# Side-chain replacements in a minibinder against a Paenibacillus HPr domain

The target is an HPr domain-containing protein from Paenibacillus, and the binder is a helical miniprotein of 92 residues.

Target sequence: MRVHEFIVQSDYDQQELIQISNLASSFISQIIITYTDPNDNEHVIDVKSLLGMILQPINAGTRIRLSTRGKDELEALETLIDCFSRVQGLEAEH

Starting binder: NSADWETLEGVRRILRDVYLDVAGDPDAEEEADRYADRFADEFREQLRELGVSPGDDEEFNFASEEQRRRVEALFRLMIRLFRAKVRQLAAQ

Computed backbone of the complex, before any changes:
């Protein structure tokens, strides 16, 4: 299992979430995001699920944990880190 | 398509028709079935979280008008998202 934590810089819009979920779906590994909201509730989101991503919007300032587990877990993590940064015009620092 | 969206089978059929319409390829039936089935499963999971867990042919049984409105809004959102998703898949 591979894990990377980062802070969301701005809200993701619909087109960005479609791009992320489509890219995630190209990998064999399980890909999830976890975060704790201000009310101490834990949220787990399947990154391959567009409905899951849209219905649990991740707001700017949220610290999220991206996790990948499976045969291609390293490649999936590195690619998704890039994708989350690139769709917002940010360069990946990892 | 005039299929009723208030059954999971109807939802799957509507999504399949949306795929074929947006992709513009009437021969893509196998892909249409695959993506429609997956997206209908995402919808089923959201229904379960709202307390609605019907069988495939069973009409949804809403506990309140508020629940019905929430599910209808979710269905309309799902259709918009599915169209956008298929357009992006077709562009690749």
């Amino acid at each position: 299992m591979r894990v990377h934590e980062f802070i969301v810089q701005s809200d993701y819009d619909q087109q960005e979430l479609i791009q992320i979920s489509n890219l995630a779906s190209s990998f064999i590994s399980q890909i999830i995001i976890t975060y704790t909201d201000p009310n101490d509730n834990e949220h787990v989101i399947d990154v391959k699920s567009l409905l899951g991503m849209i219905l649990q919007p991740i707001n700017a300032g949220t610290r999220i944990r991206l996790s990948t587990r499976g045969k291609d877990e390293l490649e999936a993590l590195e690619t998704l880190i890039d994708c989350f940064s690139r769709v917002q015009g940010l360069e990946a620092e990892h | 398509n005039s299929a009723d969206w208030e059954t999971l089978e109807g939802v799957r059929r509507i999504l399949r028709d949306v795929y074929l319409d947006v992709a513009g390829d009437p021969d893509a039936e196998e892909e249409a079935d695959r993506y429609a089935d997956r997206f209908a499963d995402e919808f089923r999971e959201q229904l379960r979280e709202l307390g609605v867990s019907p069988g495939d042919d069973e009409e949804f049984n809403f506990a309140s008008e508020e629940q019905r409105r929430r599910v209808e809004a979710l269905f309309r959102l799902m259709i918009r998202l599915f169209r956008a998703k298929v357009r992006q898949l077709a562009a690749q």

The binder's second and third helices face a site where the target's nonpolar Ile18, Leu50, Leu51, Ile54 and Leu55 lie among polar residues such as Gln14, Asn22 and Ser49. All structures and binding changes here are computed predictions, not laboratory measurements. Each trial alters the binder, starting from the best design so far.

## Trial 1: Leucine in place of Phe39

Problem: Phe39, in the second helix, rests against target Leu50 and Leu51. Is leucine here likely to hurt the interaction?

Solution: No, it should help greatly, and it is carried forward. Leu39 keeps both contacts, while binder Lys85 now reaches target Leu50 and binder Leu89 meets target Asn22. The smaller side chain may let the third helix settle closer.

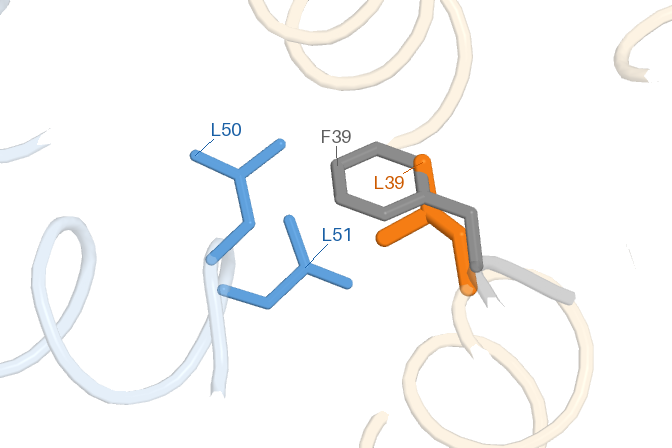
Leucine (orange) in place of Phe39 (gray), with target Leu50 and Leu51 (blue). Only one of the repeated predictions is pictured each time, with dashes for its possible hydrogen bonds; the text follows the consensus of the predictions, so the two can differ.

## Trial 2: Tyrosine in place of Lys85

Problem: Lys85, in the third helix, lies against target Ile18 and Leu50 and hydrogen-bonds to target Asn22. How does tyrosine affect recognition?

Solution: Predicted recognition suffers badly, and no reliable bound arrangement emerges. A rigid ring probably cannot copy lysine's flexible reach to the asparagine.

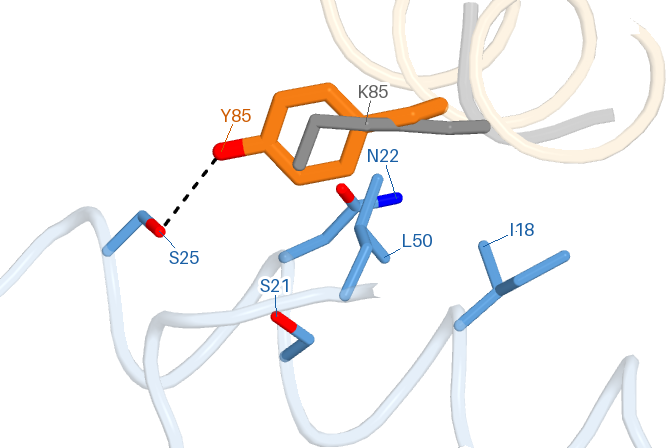
Tyrosine in place of Lys85, with target Ile18, Asn22 and Leu50.

## Trial 3: Phenylalanine in place of Leu39, aspartate in place of Glu42

Problem: Leu39 touches target Leu50 and Leu51, while nearby Glu42 hydrogen-bonds to their backbone and to target Ser49. Does this pair improve binding, or is it a liability?

Solution: It is a large predicted liability. Phe39 touches only target Leu50, and the shorter Asp42 loses the bond to that residue's backbone. Undoing the first trial may explain much of the drop, so aspartate's share is uncertain.

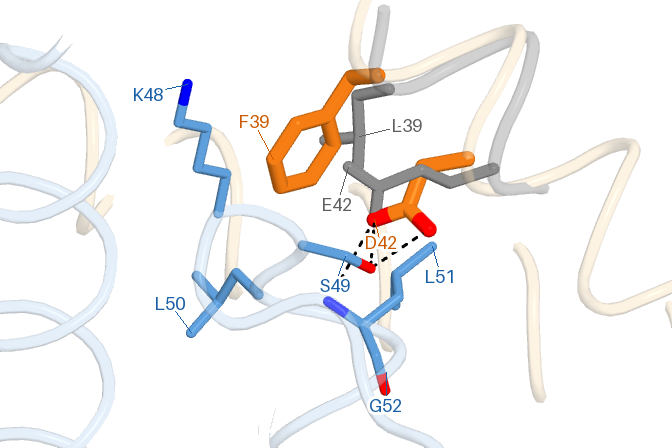
Phenylalanine and aspartate in place of Leu39 and Glu42, with target Ser49, Leu50 and Leu51.

## Trial 4: Tryptophan in place of Leu81

Problem: Leu81, in the third helix, sits against target Leu50 and Ile54. Does the tryptophan variant bind better or worse?

Solution: Far worse, by prediction, with no dependable placement on the target. The double ring is probably too bulky for this nonpolar patch.

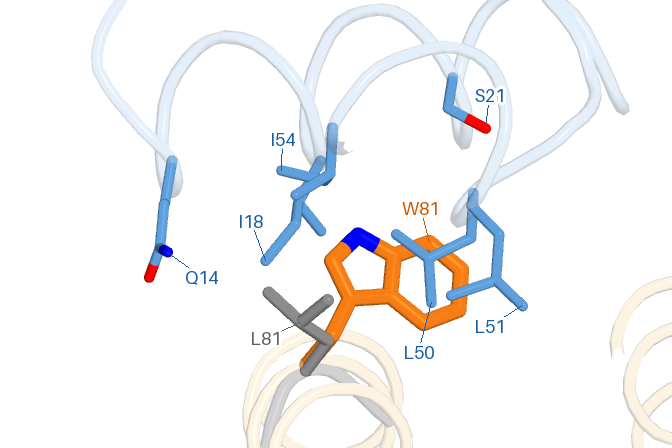
Tryptophan in place of Leu81, overlaid on the earlier pose, with target Leu50 and Ile54.

## Trial 5: Valine in place of Phe43

Problem: Phe43, in the second helix, only grazes target Leu51. Does valine reduce binding?

Solution: Yes, predicted binding falls sharply, and the complex becomes uncertain. So slight a contact does not explain this; the ring may support the binder's own fold, and valine suits helices poorly.

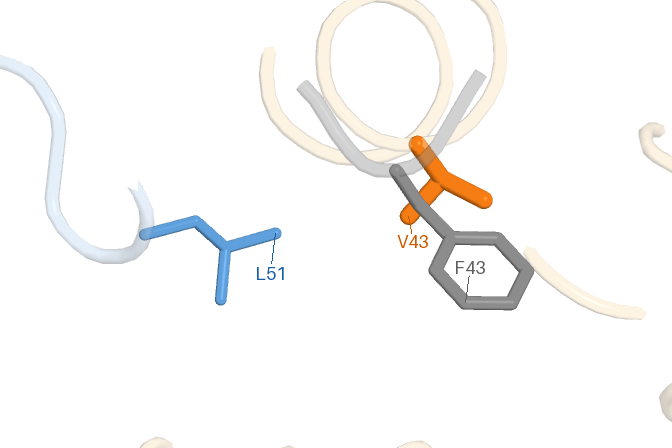
Valine in place of Phe43, overlaid on the earlier pose, with target Leu51.

## Trial 6: Lysine in place of Gln46

Problem: Gln46, in the second helix, leans on target Leu55. Is lysine likely to hurt the interaction?

Solution: Yes, it is expected to hurt severely. The binder cannot be placed with confidence, perhaps because a charge suits this leucine-rich surface less than a neutral amide does.

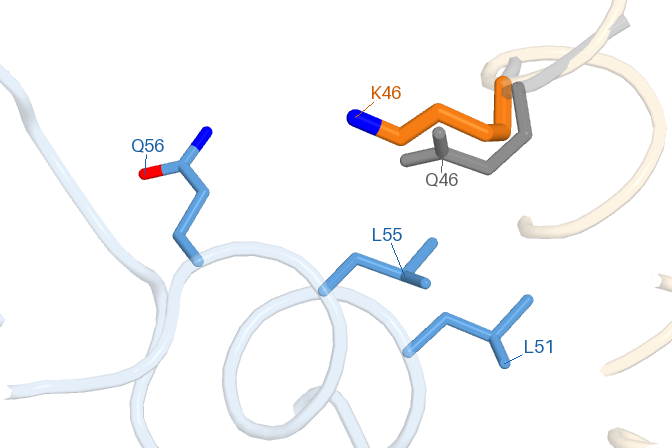
Lysine in place of Gln46, overlaid on the earlier pose, with target Leu51 and Leu55.

## Trial 7: Tyrosine in place of Arg38

Problem: Arg38, in the second helix, forms a salt bridge with target Asp46. What does tyrosine do to recognition?

Solution: Modelled recognition suffers greatly, leaving no trustworthy pose. The likely reason is that tyrosine offers the aspartate no positive charge.

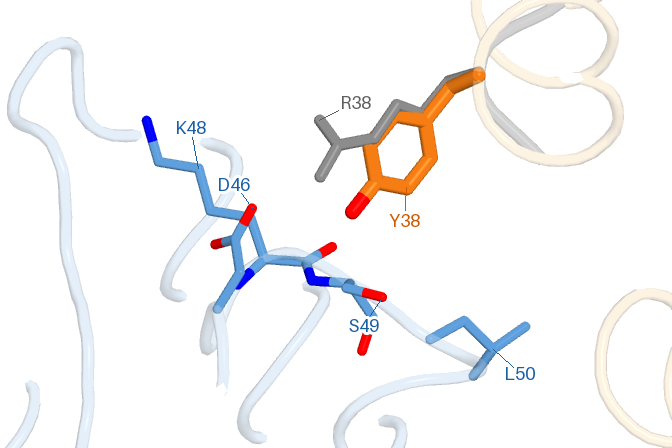
Tyrosine in place of Arg38, overlaid on the earlier pose, with target Asp46 and Lys48.

## Trial 8: Leucine in place of Lys85

Problem: Lys85 both touches target Ile18 and Leu50 and bonds to target Asn22. Is leucine an improvement or a liability?

Solution: It is a serious predicted liability, with no clear binding arrangement. Leucine's side chain cannot hydrogen-bond; together with the tyrosine result, this suggests a need for a slender chain with a polar tip.

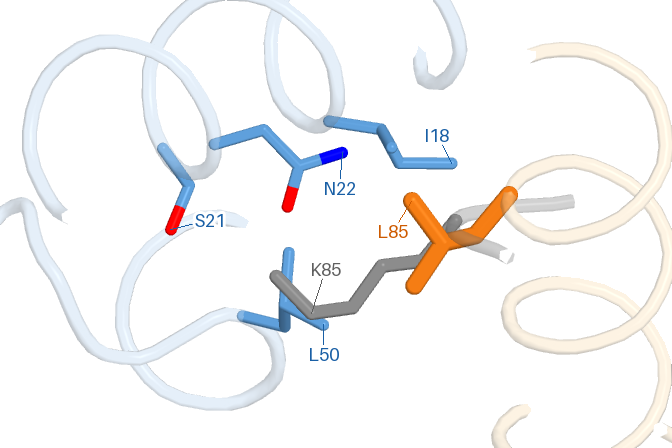
Leucine in place of Lys85, with target Ile18, Asn22 and Leu50.

## Trial 9: Glutamine in place of Tyr35, tyrosine in place of Phe43

Problem: In the second helix, Tyr35 has no lasting target contact and Phe43 brushes target Leu51. Does this variant bind better or worse?

Solution: Better; predicted binding improves, and both replacements are carried forward. Gln35 and Tyr43 engage the target no more than their predecessors, but binder Gln46 gains contact with target Leu51. A subtle repacking may be responsible, and neither replacement can be credited alone.

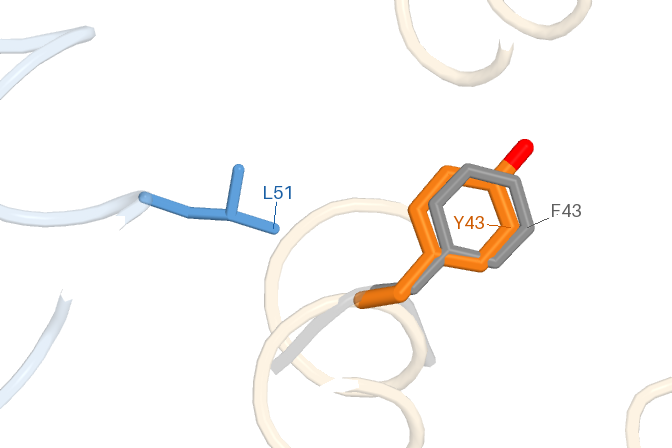
Tyrosine in place of Phe43, with target Leu51.

## Trial 10: Glutamine in place of Leu81, alanine in place of Gln88

Problem: Leu81 now contacts target Gln14, Leu50 and Ile54. Gln88, further along the helix, touches target Ile18 and hydrogen-bonds to target Gln15 and Gln19. Does this pair reduce binding?

Solution: Yes, computed binding drops steeply, and no convincing complex forms. Added polarity at 81 and lost hydrogen bonding at 88 could each contribute.

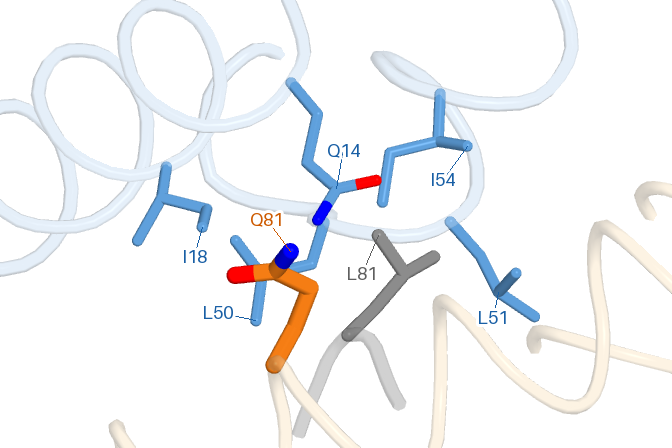
Glutamine in place of Leu81, with target Gln14, Leu50 and Ile54.

## Trial 11: Lysine in place of Phe82, alanine in place of Leu89

Problem: In the third helix, Phe82 skims target Leu50 and Leu89 rests on target Asn22. Are these replacements likely to hurt?

Solution: Yes, the predicted harm is large, and the binder's position becomes unreliable. Lysine may disturb the binder's core and alanine may fall short of the asparagine, but the effects cannot be separated.

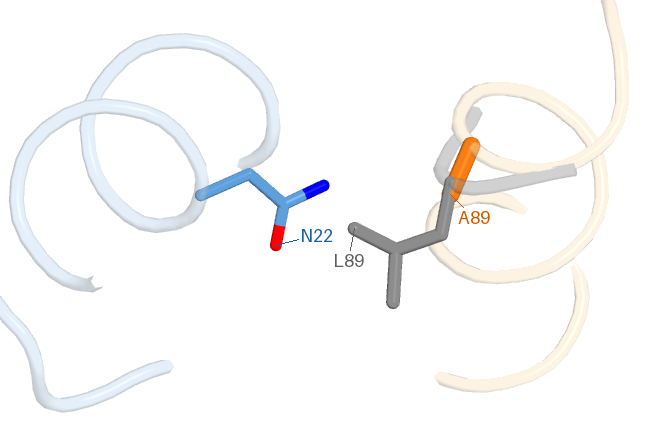
Alanine in place of Leu89, overlaid on the earlier pose, with target Asn22.

## Trial 12: Isoleucine in place of Ala84

Problem: Ala84, in the third helix, scarcely reaches target Gln15 and Ile18. How does isoleucine affect recognition?

Solution: Predicted recognition improves, and Ile84 is carried forward. It packs against target Ile18, as binder Leu81 now does too. Binder Lys85 and Gln88 gain hydrogen bonds to target Asn22, although Lys85 leaves target Leu50. The larger nonpolar side chain probably fills a gap.

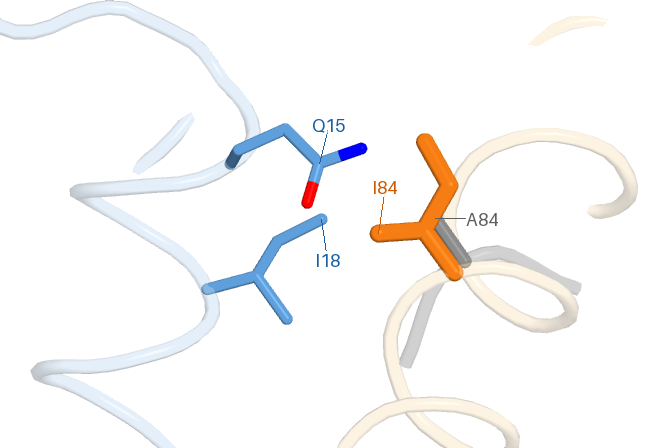
Isoleucine in place of Ala84, with target Gln15 and Ile18.

## Trial 13: Valine in place of Gln88

Problem: Gln88 lies against target Ile18 and Gln19, hydrogen-bonding to target Asn22 and the backbone of target Gln15 and Gln19. Does valine improve binding, or is it a liability?

Solution: It is a major predicted liability. Val88 merely brushes target Asn22, and binder Lys85 loses a hydrogen bond to that residue. Glutamine's length and amide both seem important.

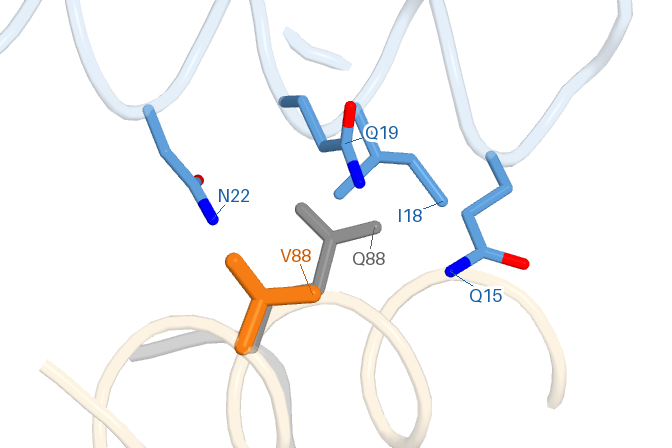
Valine in place of Gln88, with target Gln15, Ile18, Gln19 and Asn22.

## Trial 14: Lysine in place of Arg38

Problem: Arg38 pairs with target Asp46 and now also touches target Lys48, bonding to its backbone. Does the lysine variant bind better or worse?

Solution: Neither; predicted binding is about the same, and arginine stays. Lys38 keeps only the backbone bond, suggesting that a flexible, positive donor matters more than the salt bridge itself.

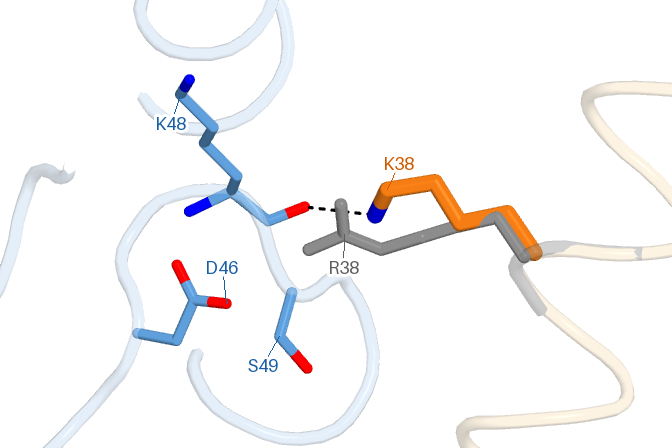
Lysine in place of Arg38, with target Asp46 and Lys48.

## Trial 15: Histidine in place of Arg80

Problem: Arg80, in the third helix, makes glancing contact with target Gln14. Does histidine reduce binding?

Solution: No, modelled binding holds, though the replacement is not kept. His80 hydrogen-bonds to target Gln14, perhaps gaining little because water competes for such bonds.

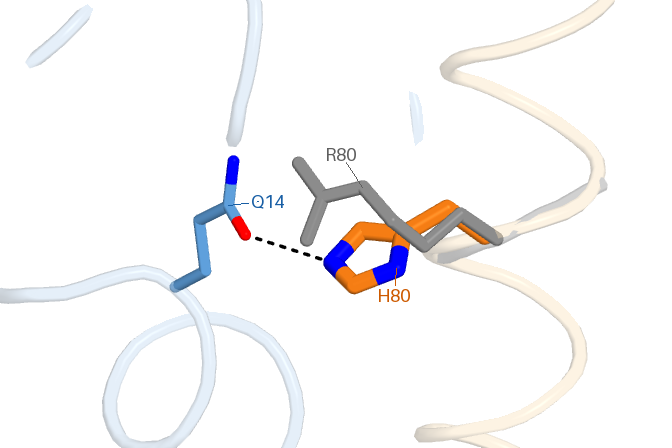
Histidine in place of Arg80, with target Gln14.

## Trial 16: Lysine in place of Gln46, glutamate in place of Leu81

Problem: Gln46 touches target Leu51 and Leu55, and Leu81 touches target Gln14, Ile18, Leu50 and Ile54. Is this pair likely to hurt the interaction?

Solution: Yes, it is expected to hurt greatly. Lys46 loses target Leu51, and Glu81 loses target Leu50. Charges probably suit this surface poorly, but Lys46 was already harmful alone, so glutamate's share is unknown.

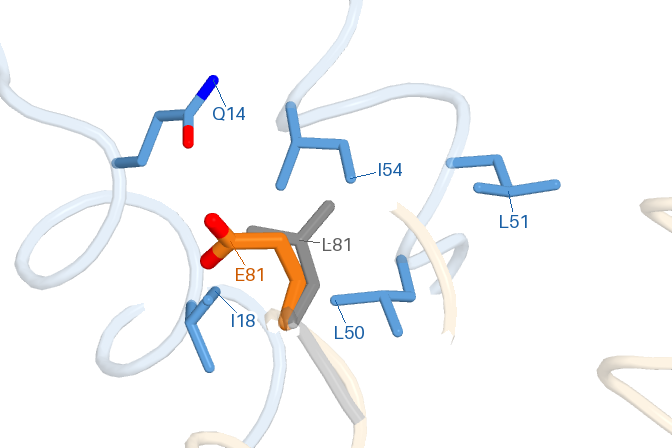
Glutamate in place of Leu81, with target Gln14, Ile18, Leu50 and Ile54.

## What this target wants from a binder

The best design overall comes from trial 12 and is predicted to bind far better than the start. It carries Gln35, Leu39, Tyr43 and Ile84.

Final binder: NSADWETLEGVRRILRDVYLDVAGDPDAEEEADRQADRLADEYREQLRELGVSPGDDEEFNFASEEQRRRVEALFRLMIRLFRIKVRQLAAQ

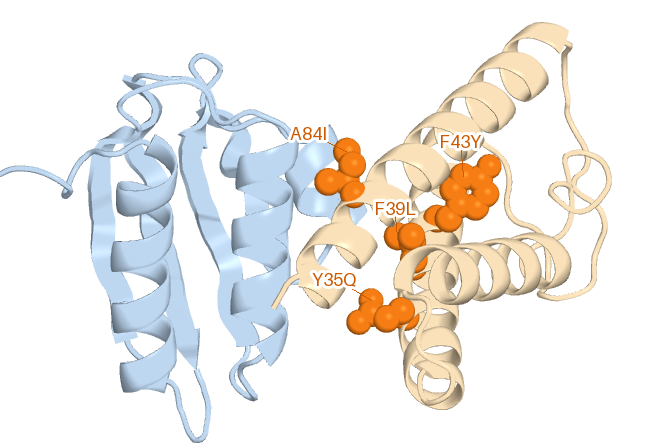
The final complex, with the target pale blue, the binder pale orange and side chains that differ from the start as orange spheres.

The predictions favor medium-sized aliphatic side chains at binder positions 39, 81 and 84, covering target Ile18, Leu50, Leu51 and Ile54. Binder Gln46 extends this cover toward target Leu55, alongside binder Leu74 and Met78, which were never varied.

Around that center, they favor long polar side chains on the binder: arginine or lysine at 38, Lys85 and Gln88 facing target Asn22, and probably Glu42 facing target Ser49. An aromatic ring at 43 is preferred despite its slight contact.

They argue against large rings at 38, 39, 81 and 85, purely nonpolar side chains at 85 and 88, and new charges beside the target's leucines.